Mutating a minibinder against a prolyl isomerase

The target is peptidyl-prolyl cis-trans isomerase from Novosphingobium arvoryzae.

Target sequence: MKAAPTASPLAIALPLKLIIPPRQRLCDTAAAEGLRYKVLRPGKGGMPAASDRVQVHYIGYLAKDGEVFDQGRDVTFAVTRVIPGFADGLKLMTPGSIYRLCIPHTLGYGEEGSGPIPPSADLVFQVELVAINPQK

Starting binder sequence: QSVDEVMAEMRSLGEDEAFELARRVVRRLKRAARAGDAEAKAELKRFQYALYRFYGPIPLNFDDQ

The two are predicted to dock like this:
Amino acid sequence: MKAAPTASPLAIALPLKLIIPPRQRLCDTAAAEGLRYKVLRPGKGGMPAASDRVQVHYIGYLAKDGEVFDQGRDVTFAVTRVIPGFADGLKLMTPGSIYRLCIPHTLGYGEEGSGPIPPSADLVFQVELVAINPQK
Amino acid sequence: QSVDEVMAEMRSLGEDEAFELARRVVRRLKRAARAGDAEAKAELKRFQYALYRFYGPIPLNFDDQ
Repeated sequence: MKAAPTASPLAIALPLKLIIPPRQRLCDTAAAEGLRYKVLRPGKGGMPAASDRVQVHYIGYLAKDGEVFDQGRDVTFAVTRVIPGFADGLKLMTPGSIYRLCIPHTLGYGEEGSGPIPPSADLVFQVELVAINPQK
Repeated sequence: QSVDEVMAEMRSLGEDEAFELARRVVRRLKRAARAGDAEAKAELKRFQYALYRFYGPIPLNFDDQ
């Protein structure tokens, strides 16, 4: 009796996809233009302005099925350069806070999508705001 | 101008200039794709994946919005 090697031509390509469970795809608070959010941890201090840069930890996934499309730690970017829903969400946050942002596709990548983002995709991000205008 | 050529040009620019070049190229390719240019549609997809890998975070907006 012989067992076949599990690493033969049936091997699954890595890395494996991450799927966020349904309860972590939902938000409970409405904001403007269909943006929704959930405060997971409050912070303190001021909120980012449109002209600011922010440093964040984040994970982004699809609302429909929880498939993670990106994540980052200690990422810095200008508020003016992100999708409208993410920018609007950042402007509600204070340093040290963790929010879940539920972004309708109209505030994201729209009916056309973009790269790995499919058409008309509603997006969810969990975001930790680490700093506003971090020193480089 | 091919995806590889645009990416090479972006690497030679400052951050602001590279971001604006990427936005111009995406805008041009989207217009052509919407007008039915199948080659532009394929090139747009390749470029958007390259931008994703080059810049990392998906929340960056290279599209006209």

All structures and effects described here are computed predictions, not measurements.

Step 1. Problem: Could Asp16→Glu/Ile58→Glu/Leu60→Glu tighten the binder's predicted hold on the target? Solution: No, it loosens, and the starting design remains the parent, the best so far. The parent's helix 2 Asp16 forms a salt bridge with target Arg81. In its tail loop, Ile58 packs against target Phe69, Asp70, Tyr109 and Ile117, and Leu60 against Arg81. The mutant cannot be placed reliably, perhaps because a carboxylate suits Ile58's largely hydrophobic surroundings poorly.

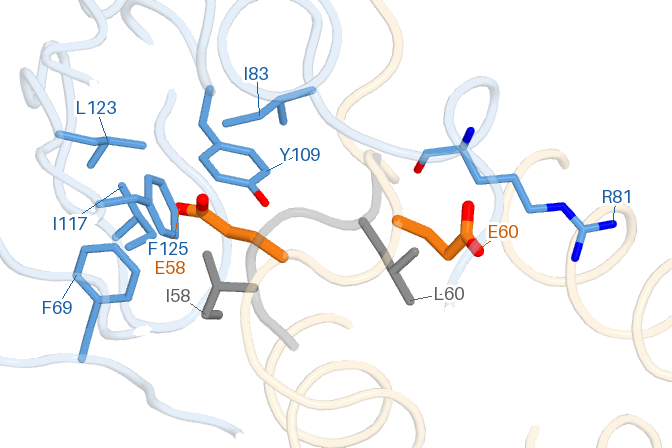
Ile58→Glu/Leu60→Glu overlaid on the parent's pose near target Phe69, Arg81 and Tyr109, with old side chains gray, new ones orange and target residues blue. Only one of the repeated predictions is pictured each time, with dashes for its possible hydrogen bonds; the text goes by what most predictions agree on, which may be fewer bonds.

Step 2. Problem: With Gln48→Asn/Asn61→Asp, would the modelled complex be more or less stable? Solution: Less stable. The parent's helix 3 Gln48 hydrogen-bonds to the backbone of target Gly115, while its tail Asn61 lies against target Val82 and Ile83. No dependable pose emerges. Shorter reach at 48 or charge beside hydrophobic residues could be responsible.

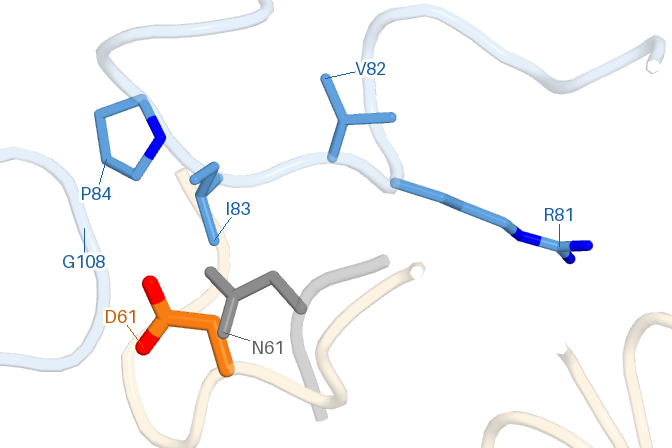
Asn61→Asp overlaid on the parent's pose, beside target Arg81, Val82 and Ile83.

Step 3. Problem: Is the predicted effect of Lys30→Tyr/Asn61→Ile/Gln65→Phe on affinity positive, negative or null? Solution: Negative. Binder Lys30, in helix 2, pairs with target Glu112, a salt bridge tyrosine cannot make. Position 61 loses its polar group, and terminal Gln65 only grazes target Pro84 to begin with. The mutant's placement is uncertain, leaving the cause open.

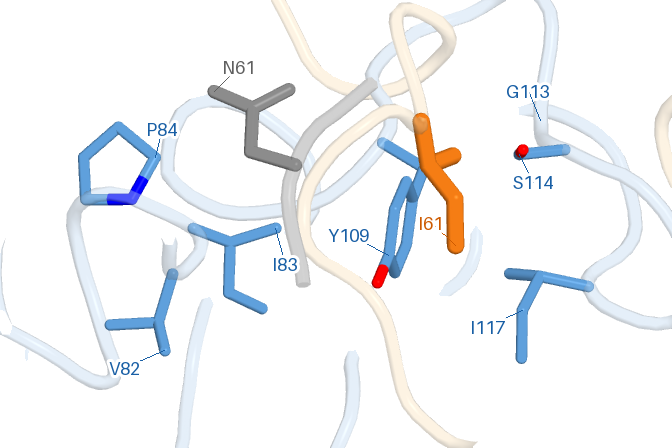
Asn61→Ile overlaid on the parent's pose, near target Val82, Ile83 and Pro84.

Step 4. Problem: Could Lys30→Gln/Pro59→Ala/Gln65→Phe give a firmer predicted grip? Solution: No, a looser one, with no trustworthy pose. The binder's tail Pro59 sits in a pocket of target Tyr58, Val82, Phe86 and Phe125. Alanine probably underfills it, while glutamine at 30 gives up the charge facing target Glu112.

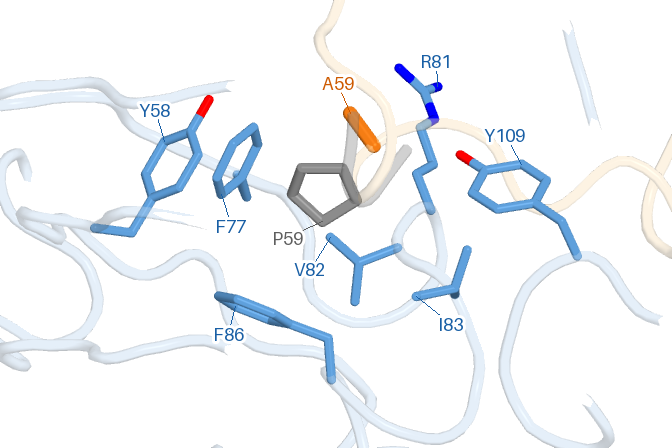
Pro59→Ala among target Tyr58, Val82 and Phe86.

Step 5. Problem: Would Asp16→Arg/Asp63→Asn raise or lower the complex's computed stability? Solution: Lower it, and the binding mode becomes unclear. Binder Asp63, in the tail, has no lasting target contact. The likelier cause is Arg16, which replaces attraction to target Arg81 with a like charge.

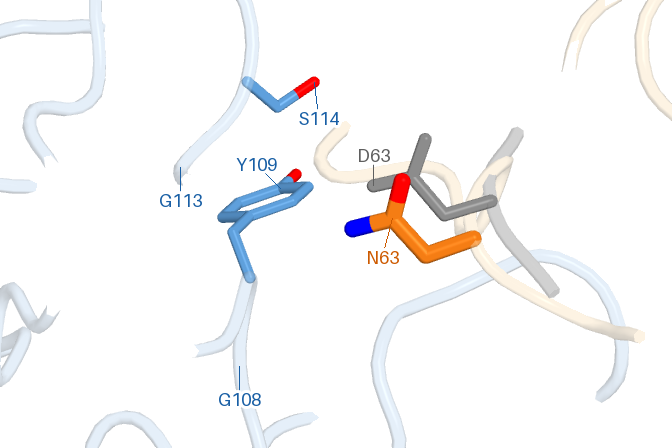
Asp63→Asn with target Gly108, Tyr109 and Ser114.

Step 6. Problem: What does Phe19→Tyr/Arg34→Met/Pro57→Asp do to predicted affinity? Solution: The effect is negative. On the parent's helix 2, Phe19 rests against target Arg81 and Arg34 pairs with target Glu112; tail Pro57 touches target Tyr58 and Val75. The mutant finds no settled position. Losing the salt bridge or putting charge on a hydrophobic patch may explain this.

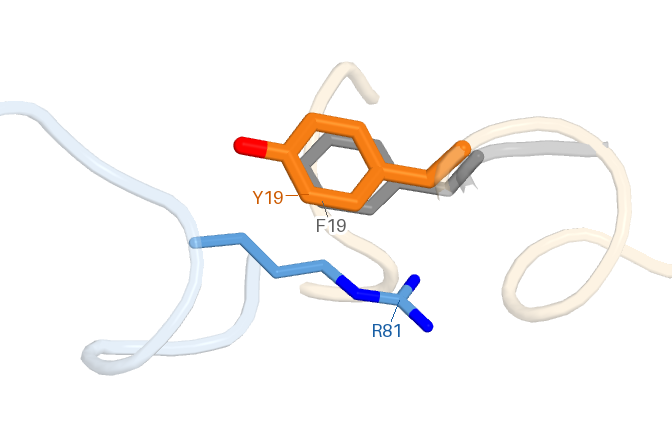
Phe19→Tyr overlaid on the parent's pose, beside target Arg81.

Step 7. Problem: Could Gln48→Ile/Tyr49→Trp/Leu60→Lys strengthen the modelled hold? Solution: No, it weakens. The parent's helix 3 meets the target's Ser114–Pro116 loop through Gln48 and Tyr49. Isoleucine lacks Gln48's hydrogen-bonding group, tryptophan adds bulk, and Lys60 brings positive charge where leucine touched target Arg81. With no reliable pose, any could be the cause.

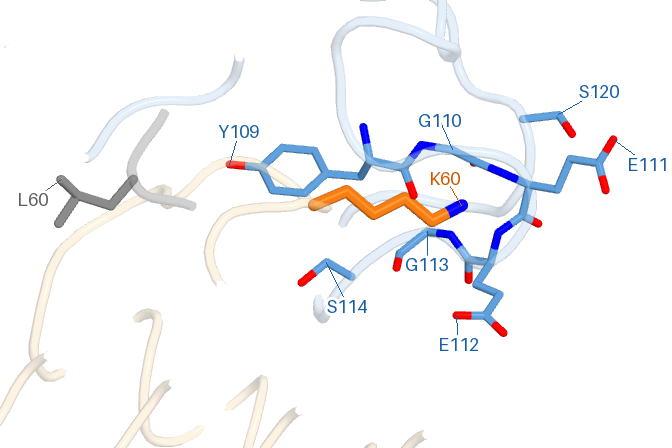
Leu60→Lys overlaid on the parent's pose, near target Tyr109 and Glu112.

Step 8. Problem: With Pro57→His/Pro59→Leu/Leu60→Pro, is the predicted complex more or less stable? Solution: More stable, so this becomes the parent. Binder His57 keeps the contact with target Val75, reaches Phe77, and hydrogen-bonds to Tyr58 and the Gln71 backbone. Binder Leu59 extends its pocket packing to Phe77 and Ile83, trading a backbone hydrogen bond with Ile83 for one with Asp70. Binder Pro60 touches Phe77, giving up leucine's contacts with Arg81 and Tyr109. Fuller packing and new polar bonds plausibly outweigh the losses, which include binder Tyr52's contact with target Asp70, but the mutations share the credit.

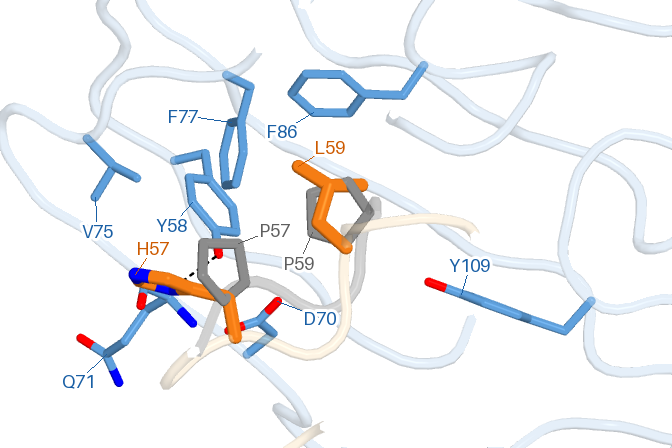
Pro59→Leu/Pro57→His among target Tyr58, Gln71, Phe77 and Phe86.

Step 9. Problem: Is Phe19→Trp/Arg34→Tyr/Leu59→Tyr positive, negative or null for computed affinity? Solution: Strongly negative, and the model cannot seat the binder convincingly. Tyrosine may be too bulky and polar for the pocket that binder Leu59 fills. The binder also loses Arg34's charge opposite target Glu112 and presents a larger ring to target Arg81.

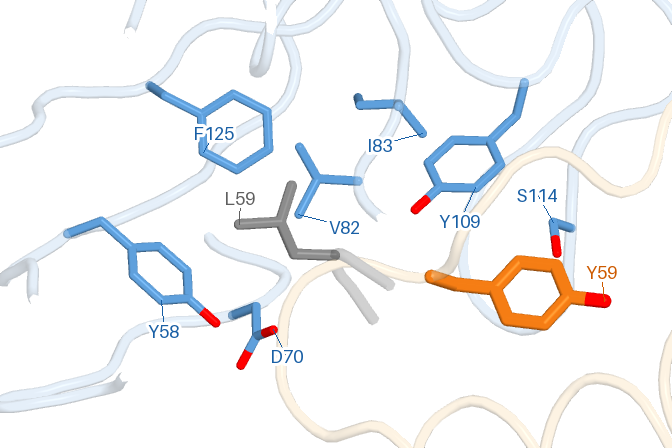
Leu59→Tyr among target Tyr58, Val82, Ile83 and Phe125.

Step 10. Problem: Could Arg23→Lys/Asn61→Ser tighten the predicted hold? Solution: Yes, and both mutations pass into the new parent. Binder position 23, in helix 2, makes no steady target contact either way. Binder Ser61 keeps asparagine's backbone hydrogen bond with target Arg81 and its packing against Val82 and Ile83. These unchanged contacts do not explain the gain.

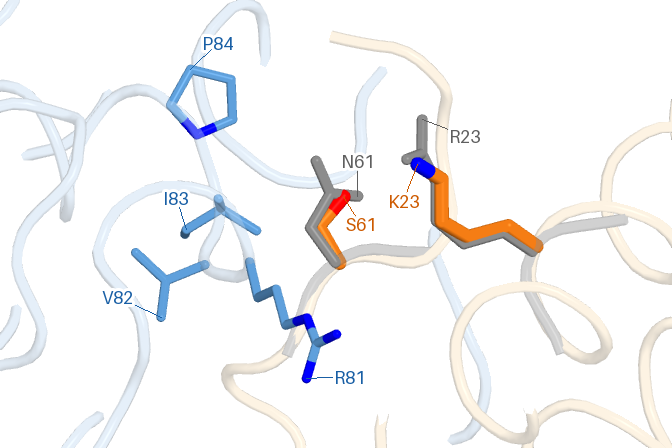
Asn61→Ser/Arg23→Lys with target Arg81, Val82 and Ile83.

Step 11. Problem: Would Asp37→Ser/Ser61→Asp make the modelled complex more or less stable? Solution: Less stable. Binder loop position 37 stays clear of the target, and Asp61 retains serine's contacts. However, binder Asp63 now lies close to target Glu112. That repulsion, or the new charge beside target Val82 and Ile83, may account for the decline.

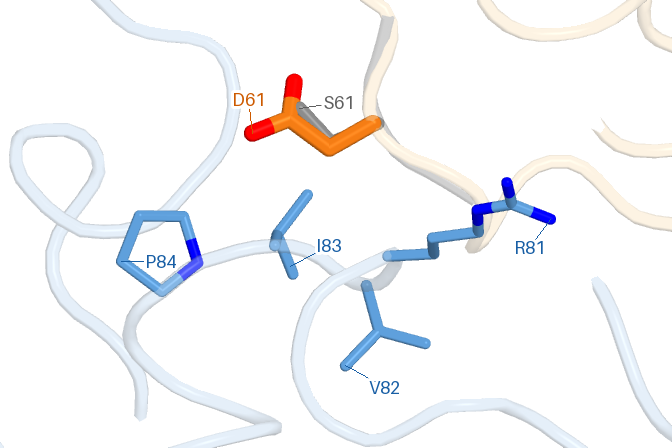
Ser61→Asp beside target Arg81, Val82 and Ile83.

Step 12. Problem: How does Ile58→Arg/Gln65→Phe affect predicted affinity? Solution: Very negatively, with no credible pose. The parent's Ile58 nestles among target Phe69, Tyr109, Pro116 and Ile117, where a long, charged arginine probably fits badly. Its Gln65 now packs against target Pro84, so that mutation could also matter.

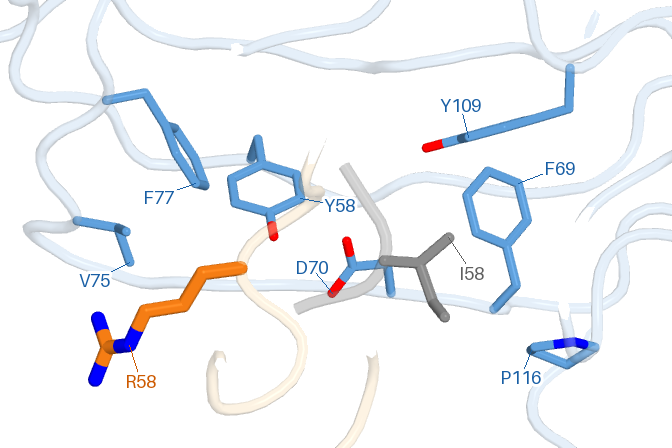
Ile58→Arg overlaid on the parent's pose, near target Phe69, Tyr109 and Pro116.

Step 13. Problem: Could Asp16→Glu/Phe19→Leu/Arg34→Gly improve the computed grip? Solution: No, it is much looser, and the placement is unresolved. The binder's acid facing target Arg81 lengthens, and the aromatic ring against that arginine disappears. Gly34 cannot pair with target Glu112 and may destabilize helix 2, so charge, packing and folding are all suspects.

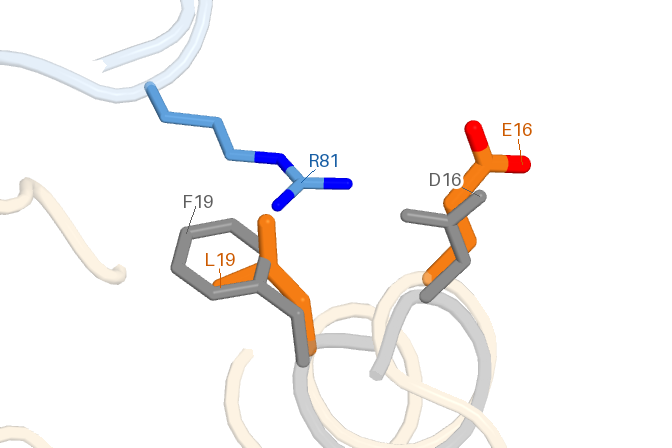
Phe19→Leu/Asp16→Glu beside target Arg81.

Step 14. Problem: With Leu59→Phe/Ser61→Thr, is the predicted complex more or less stable? Solution: Far less stable. Binder Phe59 loses leucine's pocket packing, keeping only a backbone hydrogen bond to target Tyr109. Binder Thr61 leaves target Arg81, Val82 and Ile83 for Tyr109. Nearby, binder Pro60 shifts from Phe77 to Arg81, and Ile58 loses Ile117. The added bulk appears to dislodge the tail.

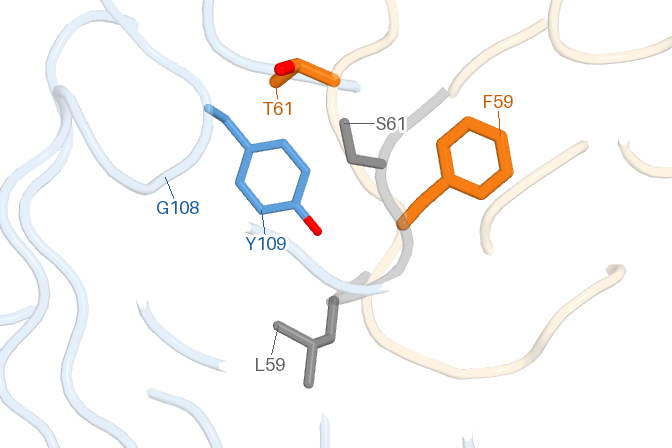
Leu59→Phe/Ser61→Thr near target Gly108 and Tyr109, with the parent overlaid on the new pose.

Step 15. Problem: Is the expected effect of Glu15→Asp/Ile58→Val on affinity positive, negative or null? Solution: Positive, making this the parent. In helix 2, binder Glu15 had come to only brush target Arg81, whereas Asp15 forms a salt bridge with it. Binder Val58 preserves isoleucine's packing and backbone hydrogen bonds to target Asp70 and Tyr109. The salt bridge is a plausible reason, though neither mutation is tested alone.

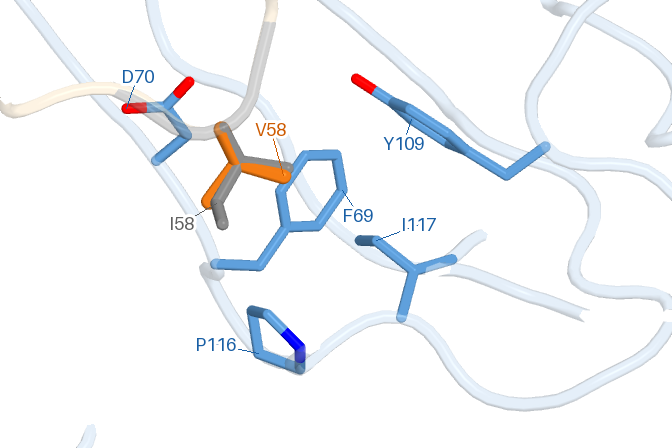
Ile58→Val among target Phe69, Asp70, Tyr109, Pro116 and Ile117.

Step 16. Problem: Could His57→Pro/Val58→Ile give a tighter modelled hold? Solution: No, a far looser one, with no secure pose. Proline cannot make binder His57's hydrogen bonds to target Tyr58 and Gln71. Since earlier parents accommodate Ile58, losing histidine is the likelier cause. Proline sits here in the starting design, so its cost may depend on its neighbors.

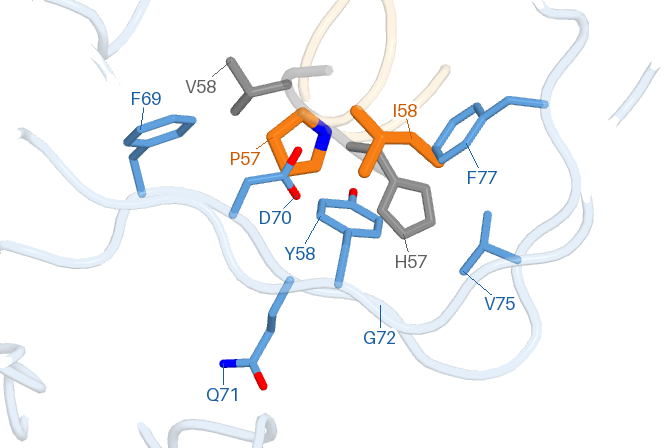
Val58→Ile/His57→Pro overlaid on the parent's pose, near target Tyr58, Phe69 and Gln71.

Step 17. Problem: Would Ser61→Asn/Gln65→Asp raise or lower predicted stability? Solution: Lower it sharply. Binder Asn61 keeps the backbone bond with target Arg81 and touches Val82 as well as Ile83, while binder Asp65 loses glutamine's contact with target Pro84. The result is consistent with step 10 favoring serine, but such small contact changes hardly explain its size.

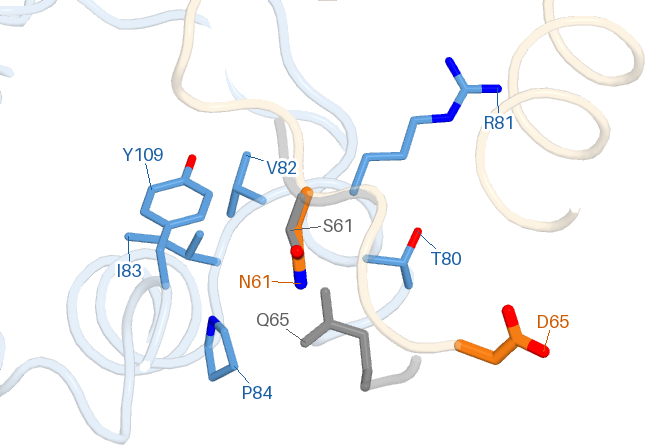
Ser61→Asn/Gln65→Asp near target Arg81, Ile83 and Pro84.

Step 18. Problem: What is the computed effect of Val58→Ala/Leu59→Lys/Ser61→Phe on affinity? Solution: Strongly negative, and the binder's position becomes doubtful. Ala58 offers less surface to target Phe69 and Tyr109, Lys59 would bury charge in the hydrophobic pocket, and Phe61 may crowd target Ile83. Each could unsettle the tail.

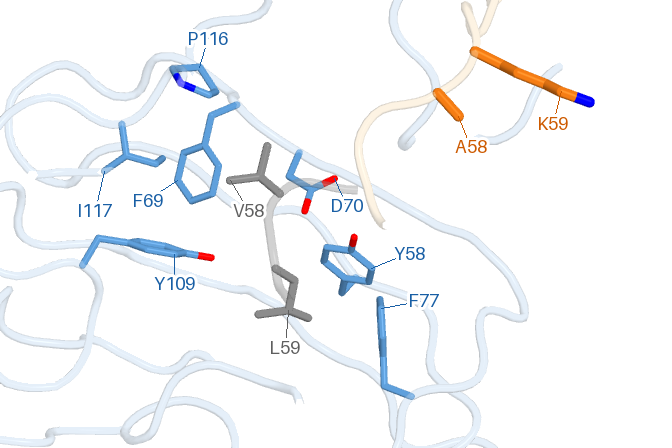
Leu59→Lys/Val58→Ala overlaid on the parent's pose, among target Tyr58, Phe69, Phe77 and Tyr109.

Step 19. Problem: Could Leu59→Met/Gln65→Met tighten the predicted hold? Solution: No, it loosens greatly. Binder Met59 keeps most pocket contacts but misses target Ile83, and Met65 leaves target Pro84, although binder His57 gains a hydrogen bond to target Asp70. Flexible methionine may fit less snugly than branched leucine, but the contacts only partly explain so large a drop.

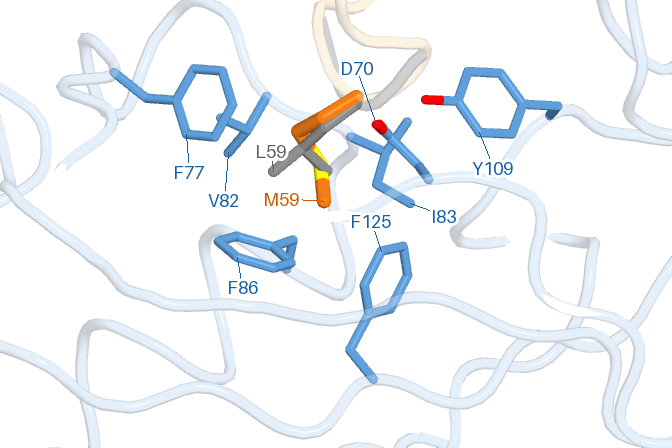
Leu59→Met among target Phe77, Val82, Ile83 and Phe86.

The best design overall comes from step 15 and carries Glu15→Asp/Arg23→Lys/Pro57→His/Ile58→Val/Pro59→Leu/Leu60→Pro/Asn61→Ser. It is predicted to bind far better than the starting design, with a confidently modelled interface.

Final binder sequence: QSVDEVMAEMRSLGDDEAFELAKRVVRRLKRAARAGDAEAKAELKRFQYALYRFYGHVLPSFDDQ

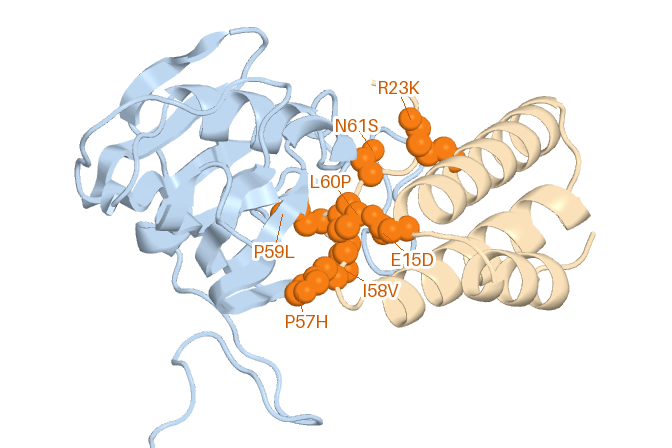
The whole final complex, with the target pale blue, the binder pale orange and side chains that differ from the start as orange spheres.

The predictions favor a binder whose tail fits the target's aromatic pocket closely. Binder position 59 is best served by leucine, against target Tyr58, Phe77, Val82, Ile83, Phe86 and Phe125. Position 58 suits a branched hydrophobic residue such as valine, beside target Phe69, Tyr109, Pro116 and Ile117. Around them, the favored binder has hydrogen-bonding His57, compact Pro60, small, neutral Ser61, and Gln65 against target Pro84.

On the helices, the predictions favor aspartates at 15 and 16 plus aromatic Phe19 facing target Arg81, positive Lys30 and Arg34 facing target Glu112, and Gln48 and Tyr49 along target Ser114–Pro116. They disfavor charge at 58 or 59, aromatic rings, alanine or methionine at 59, larger or acidic residues at 61, and loss of His57 or the salt bridges. Because every step combines mutations, these preferences are inferences from groups of changes.